Designing an antibody Fv against the sulfur carrier protein ThiS

This site on the bacterial sulfur carrier protein ThiS poses a problem of mixed chemistry. Small hydrophobic side chains lie among charges of both signs, beside a glycine-rich tail that offers mostly backbone and ends in a bulky tryptophan. All structures and binding effects described here are computed, and none has been measured.

Target sequence: MSDAIRVRVNGEERELQRDTSIASLLLGVDELLGAAVARNREVVPRLQWALTFLHDGDEVEIVRPVQGGAW

Starting Fv: VH: QVQLVQSGAEVKKPGSSVKVSCKASGGTFTDAQYSWVRQAPGQGLEYLGEVYPLFGITNYNKKFKGRVTITADKSTSTAYMELSSLRSEDTAVYYCARPDLKVPSGGKPKIYWGQGTMVTVSS VL: DVVMTQSPLSLPVTLGQPASISCRSSQSLLDSNGNNRLNWFQQRPGQSPRRLIYKGSNRASGVPDRFSGSGSGTDFTLKISRVEAEDVGVYYCMQALQLPLTFGQGTKLEIK

Co-folded model of the target and the binder:
Amino acid sequence: MSDAIRVRVNGEERELQRDTSIASLLLGVDELLGAAVARNREVVPRLQWALTFLHDGDEVEIVRPVQGGAW
Amino acid sequence: QVQLVQSGAEVKKPGSSVKVSCKASGGTFTDAQYSWVRQAPGQGLEYLGEVYPLFGITNYNKKFKGRVTITADKSTSTAYMELSSLRSEDTAVYYCARPDLKVPSGGKPKIYWGQGTMVTVSS
Amino acid sequence: DVVMTQSPLSLPVTLGQPASISCRSSQSLLDSNGNNRLNWFQQRPGQSPRRLIYKGSNRASGVPDRFSGSGSGTDFTLKISRVEAEDVGVYYCMQALQLPLTFGQGTKLEIK
């Protein structure tokens, strides 16, 4: 039985532990002020990050608009 | 791949407004931000602002003091930039640019540009 | 606002010779991840801009390897190892660290 899930973060494949939350995913991301997150094309409000768990095949988008976004 | 086609040239009087469209084809409209940059004749490039259609986030260059409104219509895959209270110094080519939010493993980030829209403000 | 200053503003070059364009920012462009948030664009006559370099030194897709970017913090350089006729145009640096996004004045590259 696999202990891992595969997700895409900003289009790049990542291998994560089962039961990883969005909050846990973001622990490796410096500077979260002004960040916005979507899972499977639905915006996840900041207050829900710790309670939103990722599943195999999820697509996650993380943007930091105050730092020029994708420029 | 992705193409951005902008609306045609406009001639406007001072004090009026202009709304430039930027229709995206190919790719997924919400996988990107849509930024607007202008270039006065013989001059350099100037950032106006942008929209992130997936998130509903907009940013504006404060130089324009609320004269710029940027929107996105997901149903038509079209971004818009409206500039109000036009002045002669607003005469420029207006570009839309689409930096992609997604970069697949082993790929490089891409920016797509529209062909530009000439807006001329004269009395 | 971050001020971006390019030099030279006019750059006549002999075909086949190297070219070098400097860009300086009024503050460091290093982000919290250690990336220099600096882009280089090329605008050929009558065309939309095209990104050449992102994050200070990375070539964009389809950009020939005669183009290279270097520098860190506040001081950046775009180099063309051998200028070709198709390289004529205006080159802009741009910072993407904070809003508003700001461009250098441009450097017009011409063949002499």
């Amino acid at each position: 039985m696999s202990d891992a899930i595969r997700v895409r973060v900003n289009g790049e494949e990542r291998e994560l532990q089962r039961d990883t939350s969005i909050a846990s995913l973001l622990l490796g991301v410096d500077e979260l002020l002004g960040a916005a997150v979507a899972r499977n094309r639905e915006v996840v409000p900041r207050l829900q990050w710790a309670l939103t768990f990722l599943h195999d095949g999820d697509e996650v988008e993380i943007v930091r608009p105050v730092q020029g976004g994708a420029w | 791949q992705v193409q951005l086609v902008q609306s045609g040239a406009e001639v406007k009087k001072p004090g009026s407004s202009v709304k430039v469209s930027c229709k995206a084809s190919g790719g997924t409209f919400t996988d990107a931000q849509y930024s607007w940059v202008r270039q006065a004749p013989g001059q350099g490039l100037e950032y106006l602002g942008e929209v992130y259609p997936l998130f509903g986030i907009t940013n504006y260059n404060k130089k324009f003091k609320g004269r710029v409104t940027i929107t996105a219509d997901k149903s038509t895959s079209t971004a818009y930039m409206e500039l109000s209270s036009l002045r002669s110094e607003d005469t420029a080519v207006y570009y839309c640019a689409r930096p992609d939010l997604k970069v697949p493993s082993g790929g490089k980030p891409k920016i797509y540009w529209g062909q530009g829209t000439m807006v001329t403000v004269s009395s | 606002d971050v001020v971006m200053t390019q030099s030279p503003l006019s750059l006549p070059v002999t075909l086949g010779q190297p070219a070098s364009i400097s860009c300086r920012s009024s503050q460091s462009l290093l982000d919290s991840n250690g990336n220099n948030r600096l882009n280089w664009f090329q605008q050929r006559p009558g065309q939309s801009p095209r990104r050449l370099i992102y994050k200070g030194s990375n070539r964009a897709s389809g950009v020939p390897d005669r183009f290279s970017g270097s520098g860190s913090g506040t001081d950046f350089t775009l180099k063309i190892s051998r200028v070709e006729a198709e390289d004529v145009g205006v080159y802009y640096c741009m910072q993407a660290l904070q809003l508003p996004l700001t461009f250098g004045q441009g450097t017009k590259l011409e063949i002499k």

Binder residues are marked HC (heavy chain) or LC (light chain), and unmarked residues belong to the target. Numbering is sequential along each chain and follows no antibody scheme.

At the start, target Trp71 sits between the two antibody chains. HC CDR2 covers the strand residues around Val63, while HC CDR3 reaches Asn10, Glu59 and Glu61. Each variant is made from and compared with the parent sequence, meaning the best design so far.

1. What follows from changing HC glutamine 33 to glycine and HC tyrosine 52 to serine? Predicted affinity falls sharply. In the parent, HC Gln33 hydrogen-bonds to the Ala70 backbone, and HC Tyr52 lies against Val63, Pro65 and Gly69. The variant cannot be placed reliably on the target, so lost support for the tail is only a plausible explanation.

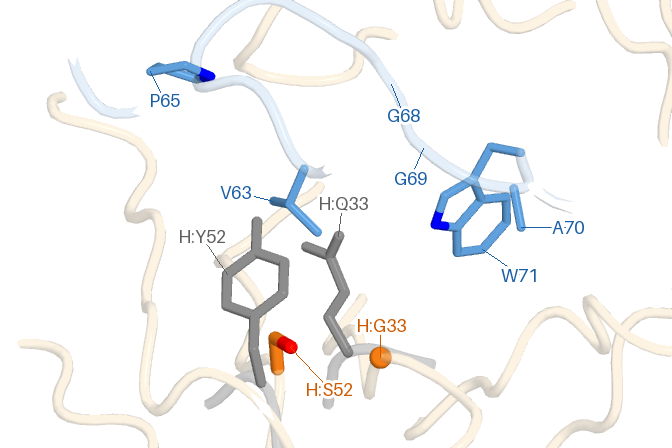
HC glutamine 33 to glycine and HC tyrosine 52 to serine near Val63, Pro65, Gly69 and Ala70, with old side chains gray, new ones orange and target residues blue. These views use one predicted model apiece and draw its polar contacts as dashes; the discussion ignores those that don't recur across predictions.

2. How does HC glutamine 33 to phenylalanine fare alongside HC serine 35 to aspartate? The pair ranks far lower. HC Asp35 keeps the serine's hydrogen bond to Trp71, but HC Phe33 trades the Ala70 backbone bond for contact with Val63. HC Tyr52 and HC Ile57 both lose Pro65, suggesting that the ring disturbs the tail, though neither substitution is tested alone here.

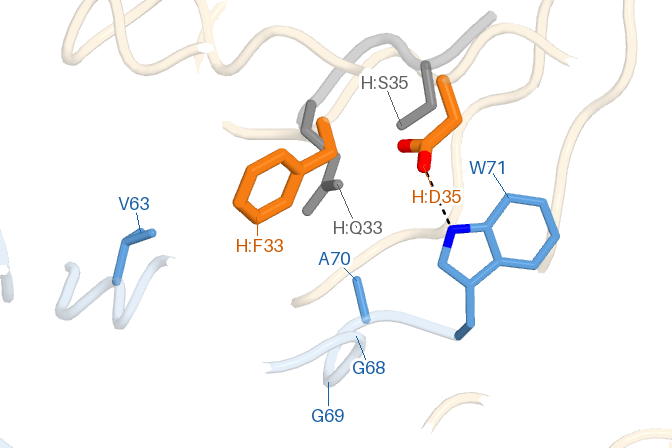
HC glutamine 33 to phenylalanine and HC serine 35 to aspartate, with Val63, Ala70 and Trp71.

3. What about HC glutamine 33 to methionine with HC lysine 102 to arginine? Together they are expected to reduce affinity. HC Met33 touches Gly69 through Trp71 but lacks the amide that bonded to the backbone. HC Arg102 retains the salt bridge to Glu59 and loses the one to Glu61. Either polar loss could matter.

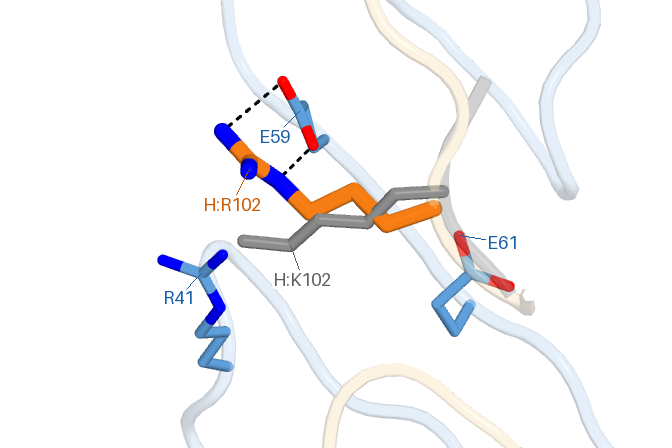
HC lysine 102 to arginine beside Arg41, Glu59 and Glu61, with the old binder overlaid on the new pose.

4. What does changing HC asparagine 59 to phenylalanine do? Predicted affinity falls steeply. Both side chains only graze Pro65 from CDR2, so direct contacts explain little. Elsewhere, HC Tyr52 loses Gly69 and HC Lys102 loses Asn10 and Gly11, perhaps because the larger residue shifts the fit.

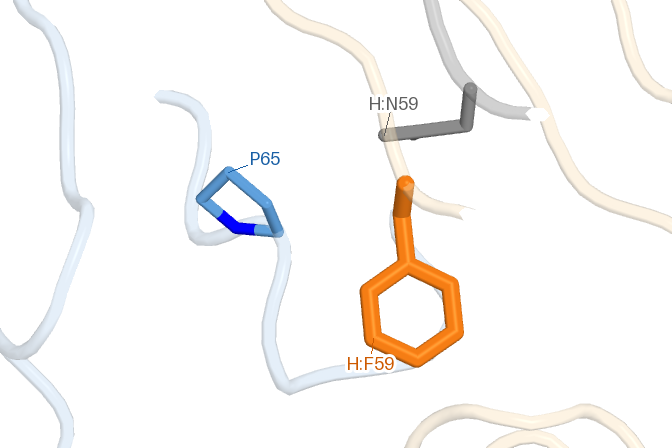
HC asparagine 59 to phenylalanine beside Pro65.

5. How do HC threonine 28 to isoleucine and LC arginine 37 to leucine combine? The ranking is about unchanged, and the parent stays. HC Ile28 makes fuller contact with Arg41, while LC Leu37 gives up the arginine's hydrogen bonds to the backbone of Gln67, Gly69 and Trp71. A gain and a loss may be cancelling.

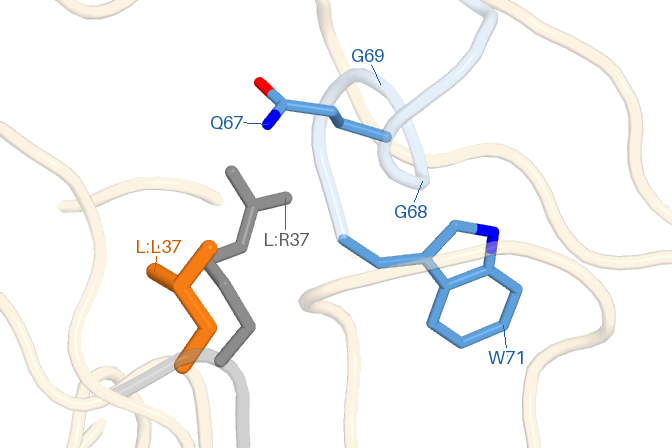
LC arginine 37 to leucine, with Gln67, Gly68, Gly69 and Trp71.

6. What happens on changing HC leucine 101 to isoleucine? Predicted affinity rises, and this variant becomes the parent sequence. Both isomers rest against Val63 from CDR3. Branching closer to the backbone may suit that hydrophobic surface, but no new contact accounts for the gain.

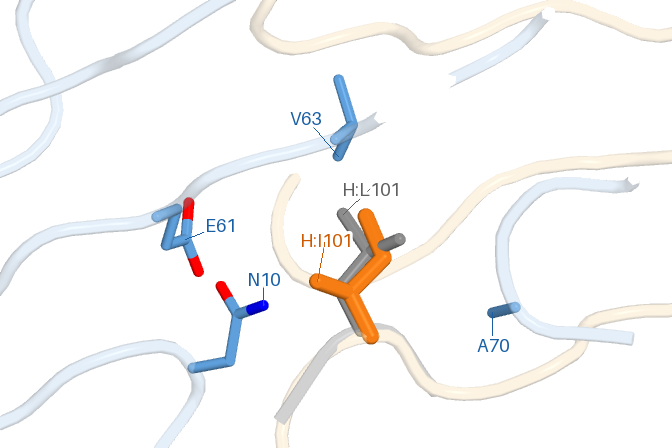
HC leucine 101 to isoleucine among Asn10, Glu61, Val63 and Ala70.

7. Where does HC asparagine 59 to tryptophan rank? It ranks far lower. In the current parent, HC Asn59 hydrogen-bonds to the Pro65 backbone, whereas tryptophan finds no lasting contact. Taken with the phenylalanine result, this suggests that large aromatic rings fit poorly here.

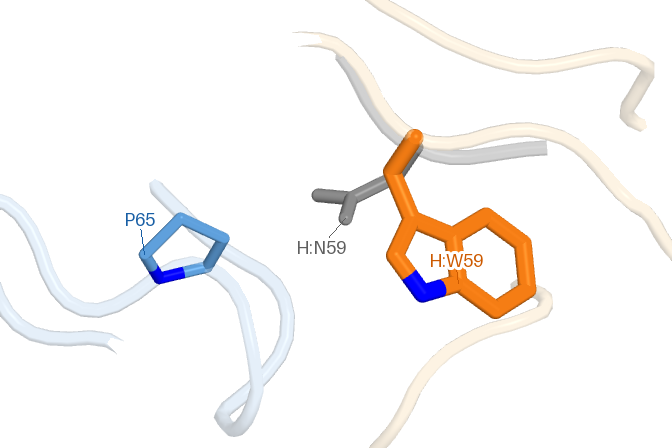
HC asparagine 59 to tryptophan beside Pro65.

8. What is the effect of HC phenylalanine 55 to leucine? It is expected to reduce affinity greatly. The CDR2 ring spans Ala36, Val37, Ala38, Glu61 and Val63, and without it the model gives no dependable binding arrangement. Leucine is also hydrophobic, but probably lacks the broad face needed to cover this patch.

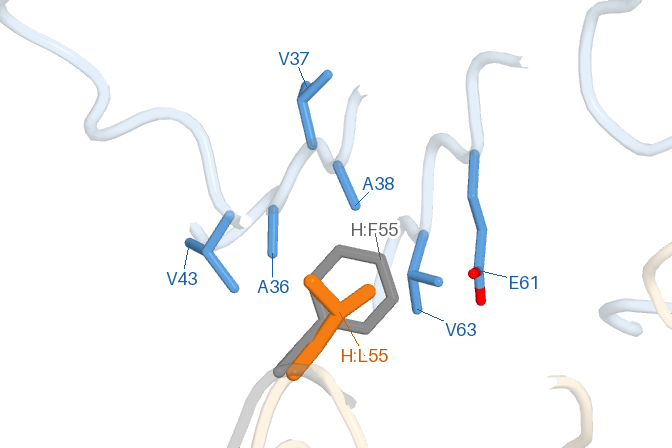
HC phenylalanine 55 to leucine, with Ala36, Val37, Ala38, Val43, Glu61 and Val63.

9. What comes of pairing HC serine 35 to aspartate with HC aspartate 100 to glutamate? The variant ranks higher, and both substitutions are carried forward. Like serine, HC Asp35 touches and hydrogen-bonds to Trp71, and its carboxylate may be a better acceptor for the indole NH. HC residue 100 only brushes Ala70 in either form. This comparison cannot divide the credit.

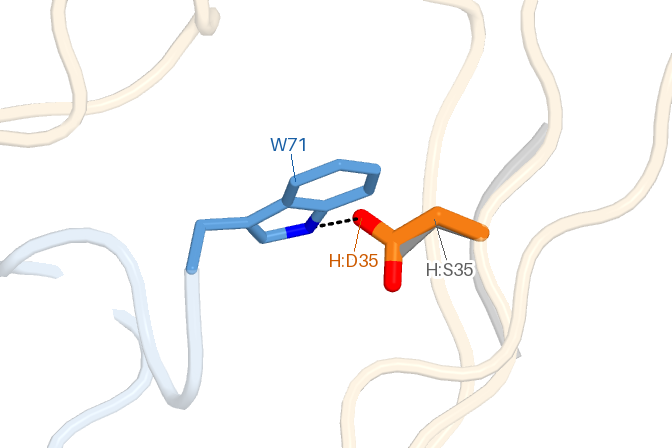
HC serine 35 to aspartate beside Trp71.

10. How does the design respond to HC isoleucine 111 to aspartate? Predicted affinity falls. This CDR3 position still touches Trp71, but now puts a charge where a hydrocarbon lined the pocket, probably at a cost in shedding water. HC Lys102 also loses its salt bridge to Glu61, and new backbone bonds to Gly68 and Gly69 do not compensate.

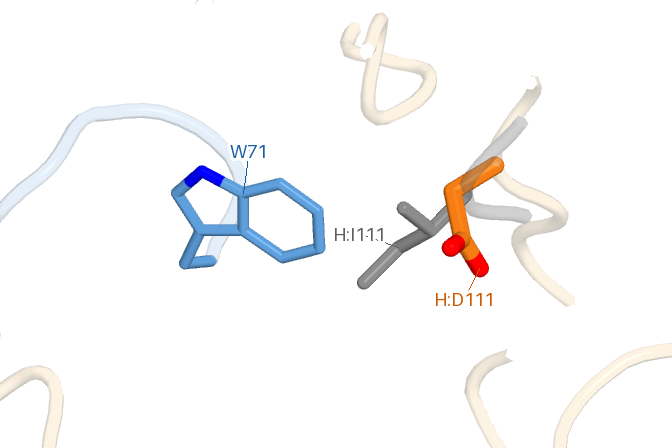
HC isoleucine 111 to aspartate beside Trp71.

11. What does HC threonine 28 to isoleucine do alone? It is expected to enhance affinity, and it joins the parent sequence. Both residues merely skim Arg41 from CDR1. HC Ile101 gains contact with Glu61, while HC Thr30 loses its hydrogen bond to Arg41 and HC Lys102 its salt bridge to Glu61. These contacts do not readily explain the improvement.

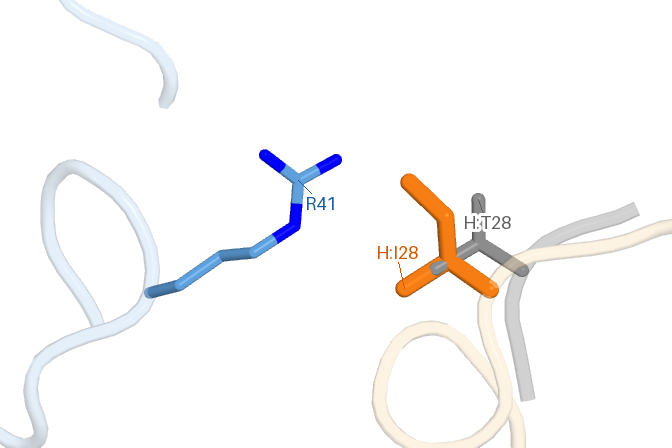
HC threonine 28 to isoleucine beside Arg41.

12. What results from HC aspartate 31 to threonine plus LC arginine 37 to phenylalanine? There is a large fall in predicted affinity. HC Thr31 removes a negative charge near Glu61 but forfeits the salt bridge to Arg41. LC Phe37 cannot replace the hydrogen bonds to the Gly69 and Trp71 backbone. Two polar anchors disappear together, so their separate costs are unknown.

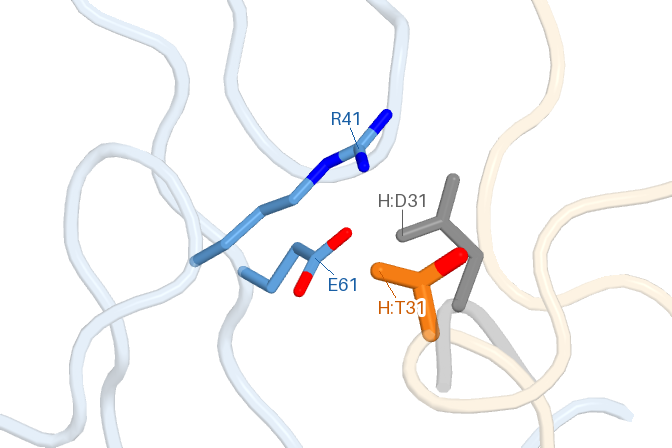
HC aspartate 31 to threonine, with Arg41 and Glu61.

13. How do HC leucine 54 to phenylalanine and HC proline 104 to aspartate fare? They rank far below the parent, with no trustworthy model of the complex. Beforehand, HC Leu54 lies against Arg41 and HC Pro104 hardly reaches Gly11. Crowding by the ring or a loosened CDR3 could be responsible, but both ideas are conjecture.

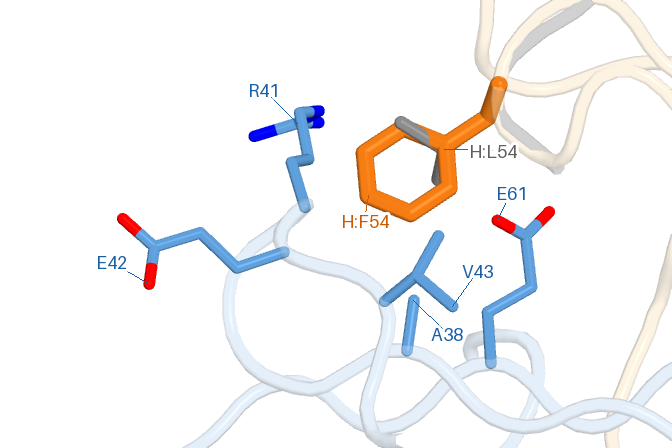
HC leucine 54 to phenylalanine near Ala38, Arg41 and Glu61, with the variant overlaid on the earlier design's pose.

14. What if HC isoleucine 101 to leucine accompanies LC leucine 97 to glutamate? Predicted affinity falls markedly. HC Leu101 keeps Val63 but loses Glu61, as does HC Phe55. LC Glu97 gains a hydrogen bond to Gln67, where leucine made only glancing contact. Undoing the gain of variant 6 probably contributes, and the new charge may add its own cost.

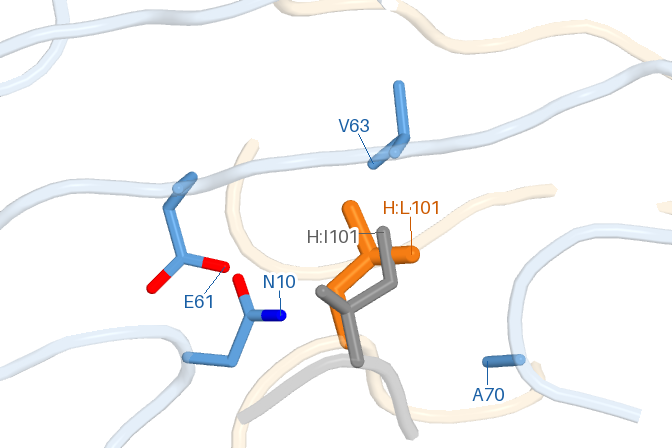
HC isoleucine 101 to leucine among Asn10, Glu61, Val63 and Ala70.

15. Where do HC asparagine 59 to serine and LC leucine 97 to isoleucine leave the design? Predicted affinity holds roughly steady, and neither is adopted. Before and after, HC residue 59 sits at the fringe of Pro65, and LC residue 97 at the fringe of Val66 through Gly68. These edge positions seem to tolerate conservative changes, at least in combination.

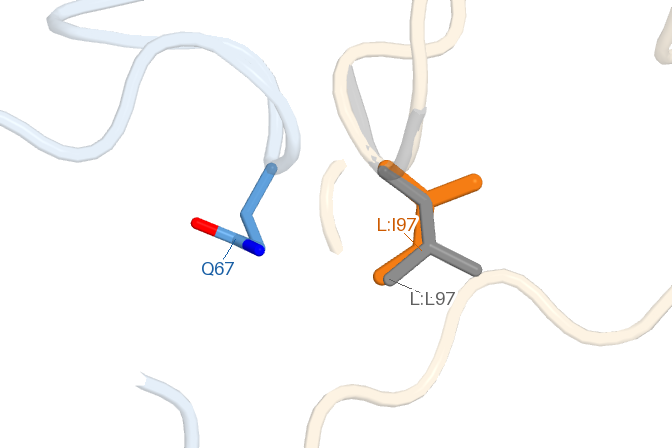
LC leucine 97 to isoleucine beside Gln67.

16. What follows from returning HC aspartate 35 to serine? The variant ranks lower, so aspartate stays. Both residues touch and hydrogen-bond to Trp71, and the difference may lie in the quality of that bond. This isolates a benefit of HC Asp35 in the present parent and points to HC Phe33 as the likelier problem in variant 2.

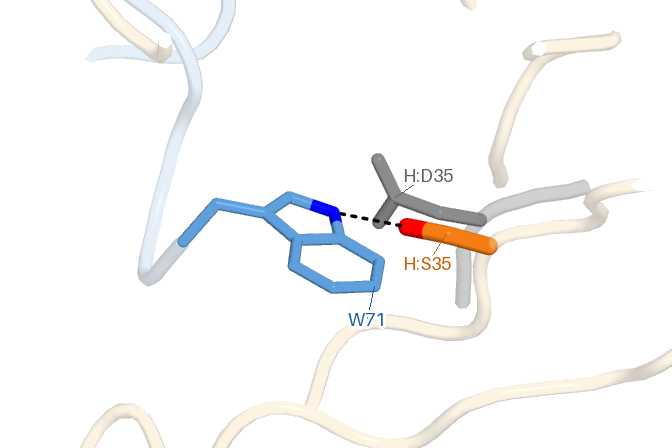
HC aspartate 35 to serine beside Trp71.

17. How does LC arginine 37 to tyrosine compare? It is expected to reduce affinity and is not kept. Arginine reaches from CDR1 to the backbone of Gly69 and Trp71, while tyrosine makes no consistent contact. A single hydroxyl on a rigid ring seems a poor replacement for a flexible, positive group with several hydrogen-bond donors.

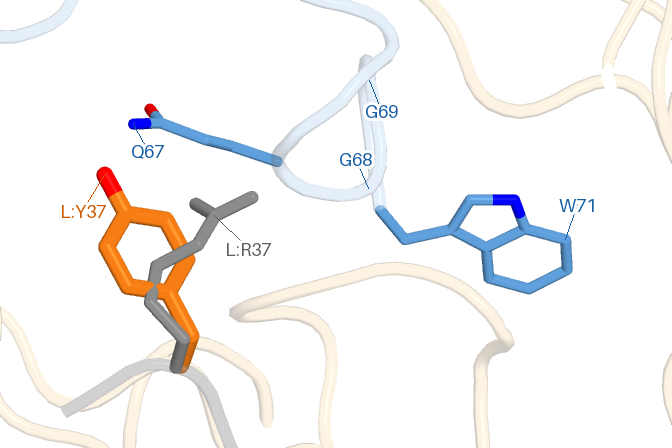
LC arginine 37 to tyrosine, with Gln67, Gly68, Gly69 and Trp71.

The best design overall is variant 11, which ranks far higher than the start and has a confidently predicted interface. It carries HC threonine 28 to isoleucine, HC serine 35 to aspartate, HC aspartate 100 to glutamate and HC leucine 101 to isoleucine.

Final Fv: VH: QVQLVQSGAEVKKPGSSVKVSCKASGGIFTDAQYDWVRQAPGQGLEYLGEVYPLFGITNYNKKFKGRVTITADKSTSTAYMELSSLRSEDTAVYYCARPEIKVPSGGKPKIYWGQGTMVTVSS VL: DVVMTQSPLSLPVTLGQPASISCRSSQSLLDSNGNNRLNWFQQRPGQSPRRLIYKGSNRASGVPDRFSGSGSGTDFTLKISRVEAEDVGVYYCMQALQLPLTFGQGTKLEIK

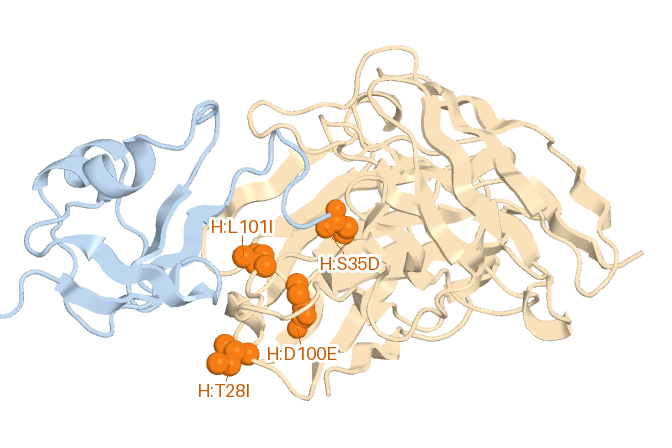
The final complex, with the target pale blue, the binder pale orange and side chains that differ from the start as orange spheres.

The predictions favor a binder that encloses Trp71 in a mostly hydrophobic pocket, including HC Pro99, HC Ile111, HC Trp113, LC Phe41 and LC Met94, with HC Asp35 as a hydrogen-bond partner. The tail's backbone is best met by polar side chains, HC Gln33 and LC Arg37. Around Val63, the preference is for aromatic rings at HC Phe55 and probably HC Tyr52, and for isoleucine over leucine at HC position 101. HC Asp31 and HC Lys102 complement the charges of Arg41 and Glu59, although neither is tested alone. HC Ile28 is favored for unclear reasons, and the contribution of HC Glu100 is unresolved.

The same predictions argue against shrinking HC Phe55, placing a large aromatic at HC position 59, putting aspartate at HC position 111, or trading the hydrogen bonds along the tail for hydrophobic bulk.